# Side-chain requirements of a minibinder against a Leptospira anti-sigma factor antagonist

The surface covered by the binder, on an anti-sigma factor antagonist from Leptospira, consisted mainly of helices bearing nonpolar side chains, bordered by more polar loops. The binder was a helical miniprotein of 67 residues. All structures and outcomes described here were computed predictions, and none was tested by experiment.

Target sequence: MARTEFEGLFIETRRLPVKEKEVLVVTMNGKVTNSNAFEISRKINFVFDEGVYEIILDLSALEYINSVGVATLLTLIKTVDQHNGKIVIGGLNHFLENVIRLMELPKKVAIYHTMDEAKTAF

Starting binder sequence: SRRKRARLARRLGNASDATVTDWLDPYKGMVRRIRRNAAAIRRAGGRRPPAVEGLVDDADYQHDLLV

In the starting model, binder helix 1 rested on target Phe38. Helix 2 ran past target Ser67, Ala71 and Leu74 to reach Leu102 and Glu104, while helix 3 extended from target Phe95 and Val99 to Asn66 and Asn34. Each design was made from, and compared with, the best one so far, termed the incumbent.

## 1. Design D58T

The predicted effect of D58T was strongly unfavorable for binding. Asp58, in binder helix 3, had lain against target Asn66 and hydrogen-bonded to both the backbone and side chain of target Ser67. The threonine variant could not be placed reliably on the target. Its shorter, neutral side chain probably could not reproduce those bonds.

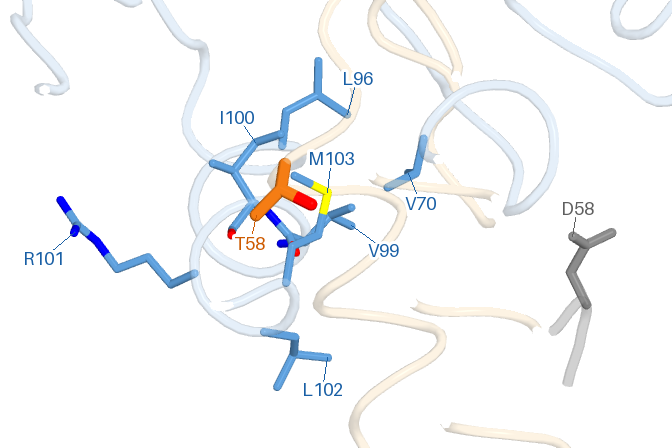
D58T overlaid on the incumbent's pose, with the old side chain gray, the new one orange, and target residues including Val70, Val99 and Leu102 blue. Here and below, any dashes link polar atoms that lie close in one sampled model; the text counts only contacts that most of the models share.

## 2. Design D58L

D58L on the binder sent predicted binding far below that of the incumbent. Leucine approximates aspartate in shape, but its side chain cannot accept hydrogen bonds from target Ser67. No dependable complex emerged, suggesting that filling the space was insufficient.

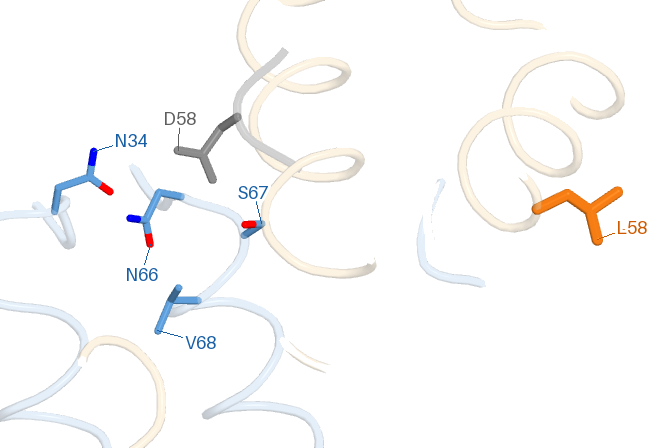
D58L superimposed on the incumbent's pose, beside target Asn34, Asn66, Ser67 and Val68.

## 3. Design A59V

The next swap was A59V, which was predicted to hurt binding severely. Ala59, in binder helix 3, had only grazed target Ser67, and the variant's binding mode was uncertain. Valine branches close to the backbone and may have crowded this spot or strained the helix.

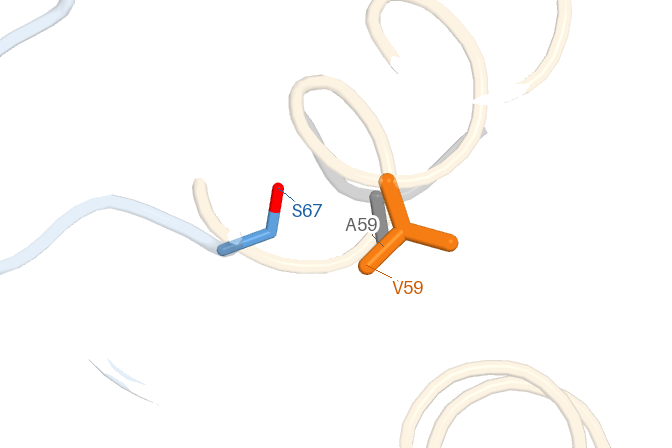
A59V shown with target Ser67.

## 4. Design A59Q

With A59Q in place, the binder was expected to bind far worse. Glutamine suits helices and could in principle hydrogen-bond to target Ser67, yet no convincing arrangement was found. Added bulk, which it shares with valine, was thus a likelier cause than branching alone.

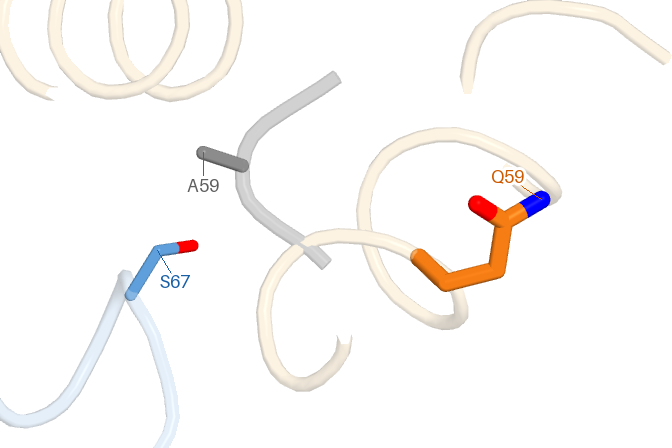
A59Q laid over the incumbent's pose, next to target Ser67.

## 5. Design Q62M

Under the Q62M variant, the modelled interaction was heavily disfavored. Gln62, in binder helix 3, had hydrogen-bonded to target Asn34 while leaning on target Val68. Methionine offers similar length without the amide, so loss of that bond was a plausible cause, although the new complex was too uncertain to inspect.

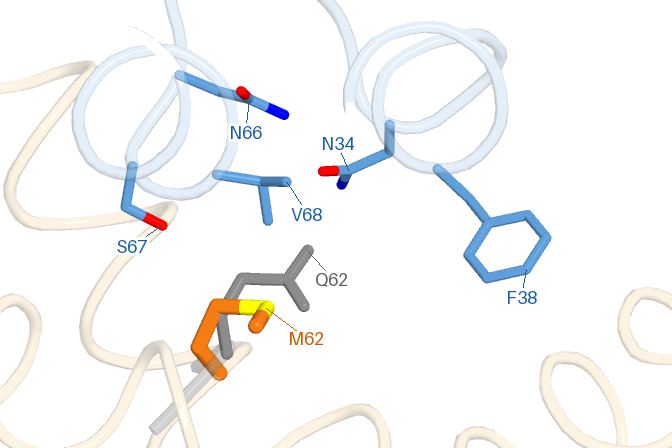
Q62M among target Asn34, Phe38 and Val68.

## 6. Design A59R

Within the binder, the A59R swap greatly decreased predicted affinity. A long, charged side chain replaced the methyl group near target Ser67, and the binder found no well-defined position. Valine, glutamine and arginine differ chemically but all exceed alanine in size, which pointed to limited room.

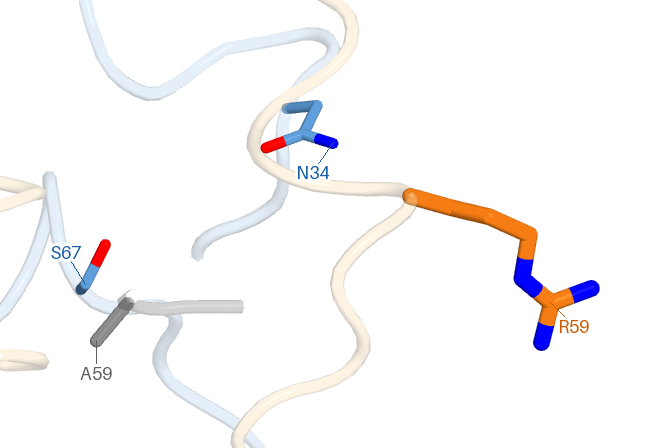
A59R overlaid on the incumbent's pose, with target Asn34 and Ser67.

## 7. Design M30I/D58K

The computed effect of M30I/D58K was highly unfavorable for binding. Met30, in binder helix 2, had stretched across target Ser67, Val70 and Leu74. Isoleucine shortened that side chain, while lysine reversed the charge at binder position 58. No trustworthy complex resulted. The earlier Asp58 swaps made lysine a suspect, but neither change was examined alone.

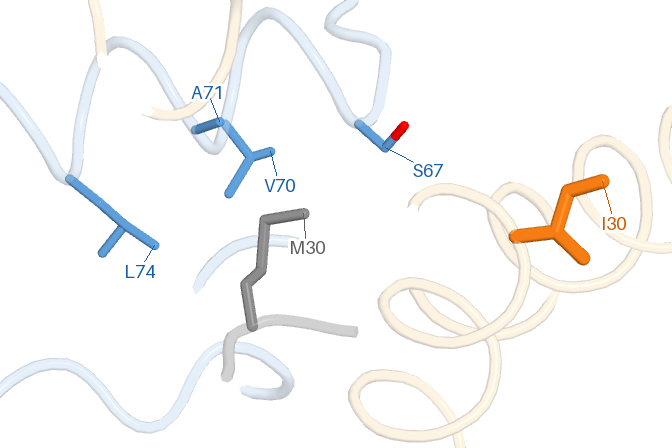
M30I, from the paired swap, on the incumbent's pose with target Ser67, Val70, Ala71 and Leu74.

## 8. Design Q62K

With Q62K on the binder, predicted binding fell steeply relative to the incumbent. Lysine put a charged amine in place of the amide that had engaged target Asn34, and its own contacts could not be established. Together with methionine, it suggested that a long side chain was not enough without the amide.

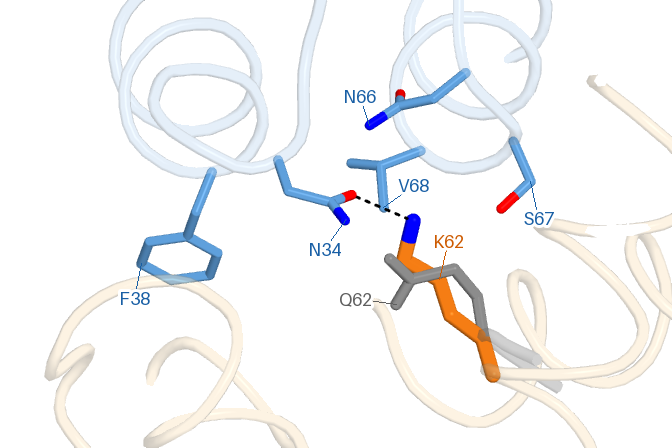
Q62K near target Asn34, Phe38 and Val68.

## 9. Design D58E

D58E came next and was predicted to impair binding greatly. Glutamate preserved the charge of binder Asp58 but added a methylene group, and the complex became poorly defined. The bonds to target Ser67 apparently depended on where the carboxylate sat.

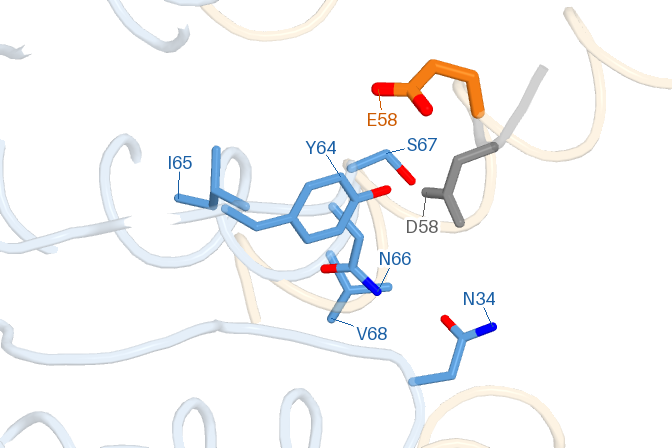
D58E superimposed on the incumbent's pose, with target Asn34 and Tyr64 through Val68.

## 10. Design V52L

With V52L in place, the binder was expected to bind about as well as before. Val52, in binder helix 3, had contacted target Asn98 and Leu102, whereas leucine kept only Leu102. Elsewhere, binder Asp22 gained a salt bridge to target Lys78, and binder Leu55 reached target Asn66. Gains and losses may have balanced, and the swap was not retained.

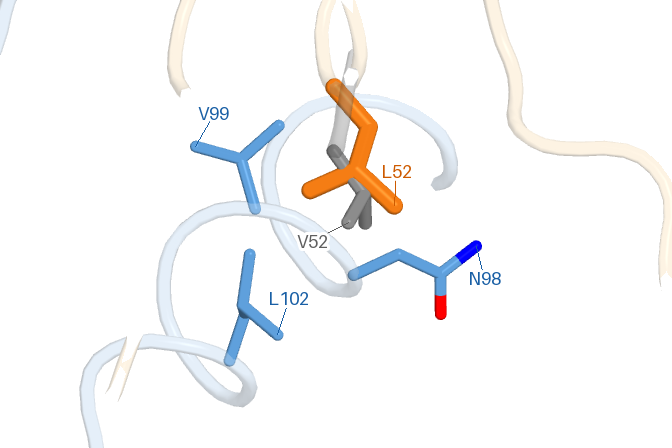
V52L beside target Asn98, Val99 and Leu102.

## 11. Design I34Y

In the I34Y variant, interaction with the target was predicted to be strongly disfavored. Ile34, in binder helix 2, had made only glancing contact with target Leu102, too little to explain the result. The larger tyrosine may have disturbed local packing, but no reliable complex was available to show this.

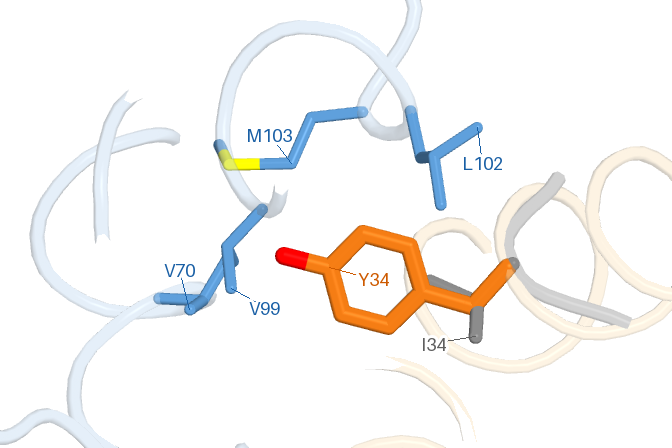
I34Y with target Val70, Val99, Leu102 and Met103.

## 12. Design D58Q

The binder's D58Q swap sharply lowered its computed affinity. Glutamine can accept hydrogen bonds, but it is neutral and longer than aspartate, and the variant's placement remained unresolved. Every replacement tried here was consistent with target Ser67 preferring a short, negatively charged partner.

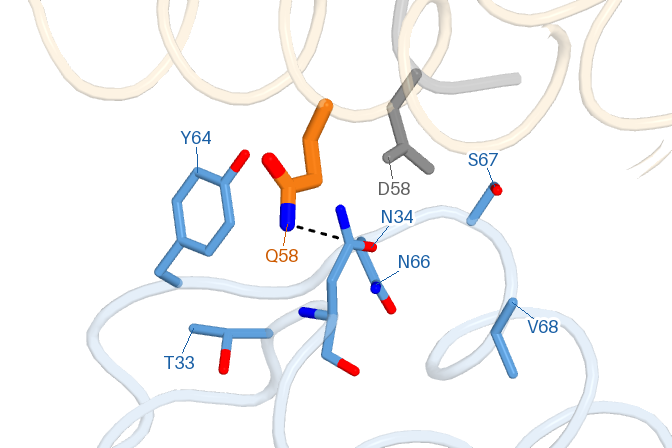
D58Q among target Asn34, Tyr64, Asn66 and Ser67.

## 13. Design R33P/Y61E

The predicted effect of R33P/Y61E was very unfavorable for binding. Arg33, in binder helix 2, had hydrogen-bonded to the backbone of target Met103 and lain against Glu104. Tyr61, in helix 3, had merely brushed target Asn34. The variant gave no credible bound structure. Proline may have disrupted helix 2, but its effect could not be separated from that of glutamate. The starting design remained the incumbent.

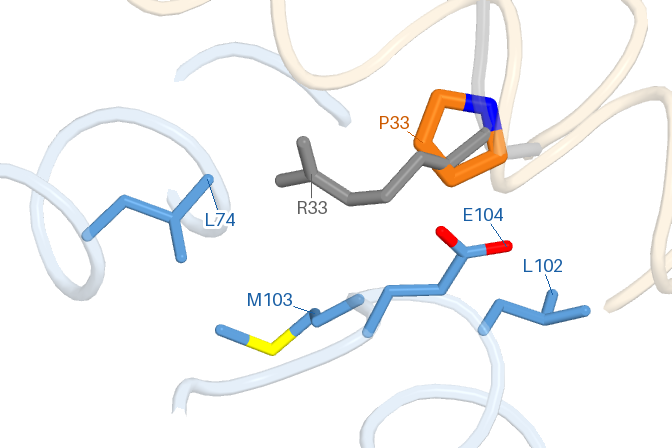
R33P, from the paired swap, with target Leu74, Leu102, Met103 and Glu104.

## 14. Design D22F

D22F on the binder raised predicted binding above that of the incumbent. Asp22, in helix 2, had scarcely reached target Lys78, whereas phenylalanine settled against target Thr75, Lys78 and Gln82. Although polar, these residues carry methyl or methylene groups that probably offered the ring a nonpolar surface. Binder Leu12 also met target Phe38, binder Pro26 met target Leu74, and binder Leu55 met target Asn66. The swap was carried forward.

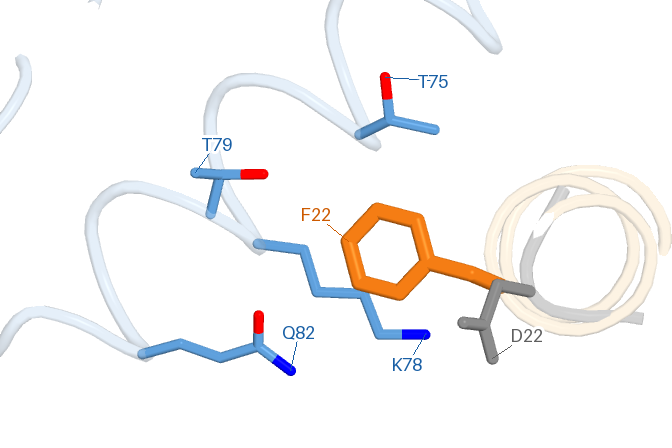
D22F alongside target Thr75, Lys78, Thr79 and Gln82.

## 15. Design L55F

The next swap was L55F, which was predicted to help binding greatly. Leu55, in binder helix 3, had contacted target Asn66, Ser67 and Val99. Phenylalanine kept these partners and added target Val70 and Phe95, probably filling a hydrophobic hollow more completely.

Nearby, binder Val52 exchanged target Leu102 for Phe95, and binder Arg48 came against Leu102. Binder Asp58 lost its hydrogen bond to the side chain of target Ser67 but kept the backbone bond, a cost apparently outweighed by the new packing. L55F joined D22F in the incumbent.

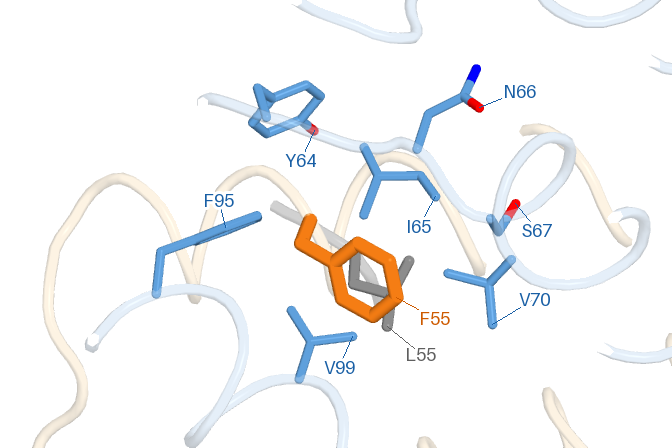
L55F with target Asn66, Ser67, Val70, Phe95 and Val99.

## 16. Design R11L

With R11L in place, the binder was expected to hold the target about equally well. In binder helix 1, arginine and leucine both rested on target Phe38 and hydrogen-bonded through their backbone to target Arg42. Neither interaction seemed to require the binder's positive charge. The incumbent kept Arg11.

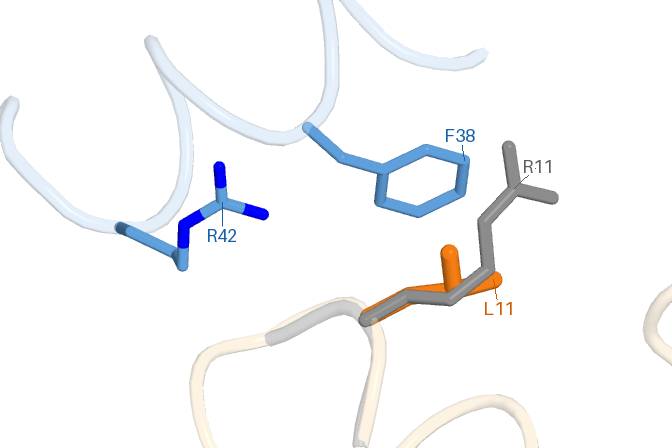
R11L beside target Phe38 and Arg42.

## 17. Design Y27F/R33N

Under the Y27F/R33N variant, the modelled interaction was favored. Both swaps lay in binder helix 2. Phe27 contacted target Ser67 and Ala71, as tyrosine had in the incumbent, suggesting that the hydroxyl was dispensable. Asn33 stayed against target Met103 and Glu104 and kept the hydrogen bond to the Met103 backbone, but lost arginine's bond to Glu104.

Binder Asp58 regained its bond to the side chain of target Ser67, while binder Phe55 lost contact with that serine. These mixed changes did not clearly explain the gain, and neither swap could be credited alone. Both were retained.

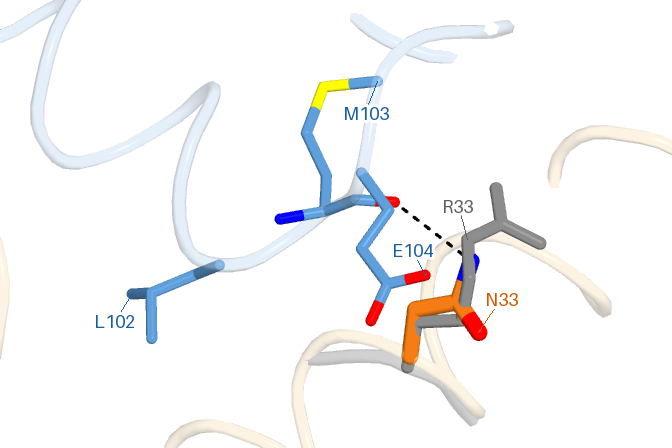
R33N, from the paired swap, with target Leu102, Met103 and Glu104.

## The resulting binder and the target's preferences

The best design overall was D22F/Y27F/R33N/L55F, which was predicted to bind far better than the starting binder.

Final binder sequence: SRRKRARLARRLGNASDATVTFWLDPFKGMVRNIRRNAAAIRRAGGRRPPAVEGFVDDADYQHDLLV

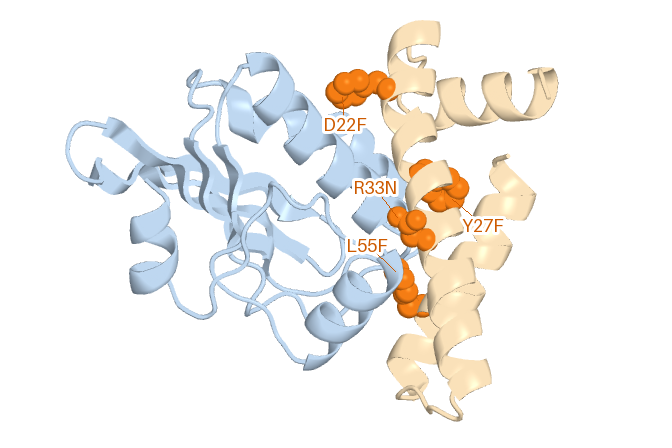
The final complex, with the target pale blue, the binder pale orange, and side chains differing from the start as orange spheres.

The predictions favored aromatic packing around a preserved polar anchor. Phenylalanine suited binder position 55, against target Val70, Phe95 and Val99, and position 22, against target Thr75, Lys78 and Gln82. The apparent anchor comprised binder Asp58 bonded to target Ser67 and binder Gln62 bonded to target Asn34, with a small alanine at position 59.

Binder Trp23, Phe27 and Met30 covered the target helix bearing Ala71, and binder leucines 8, 12 and 66 gathered around target Phe38. Polar binder residues Asn33, Arg36 and Asn37 engaged target Leu102 through Glu104, although Phe27 and Asn33 were supported only as a pair. Positions 11 and 52 tolerated leucine without benefit. The predictions argued against replacing Asp58, even with glutamate, enlarging Ala59, removing the Gln62 amide, placing tyrosine at position 34, or introducing the pairs M30I/D58K and R33P/Y61E.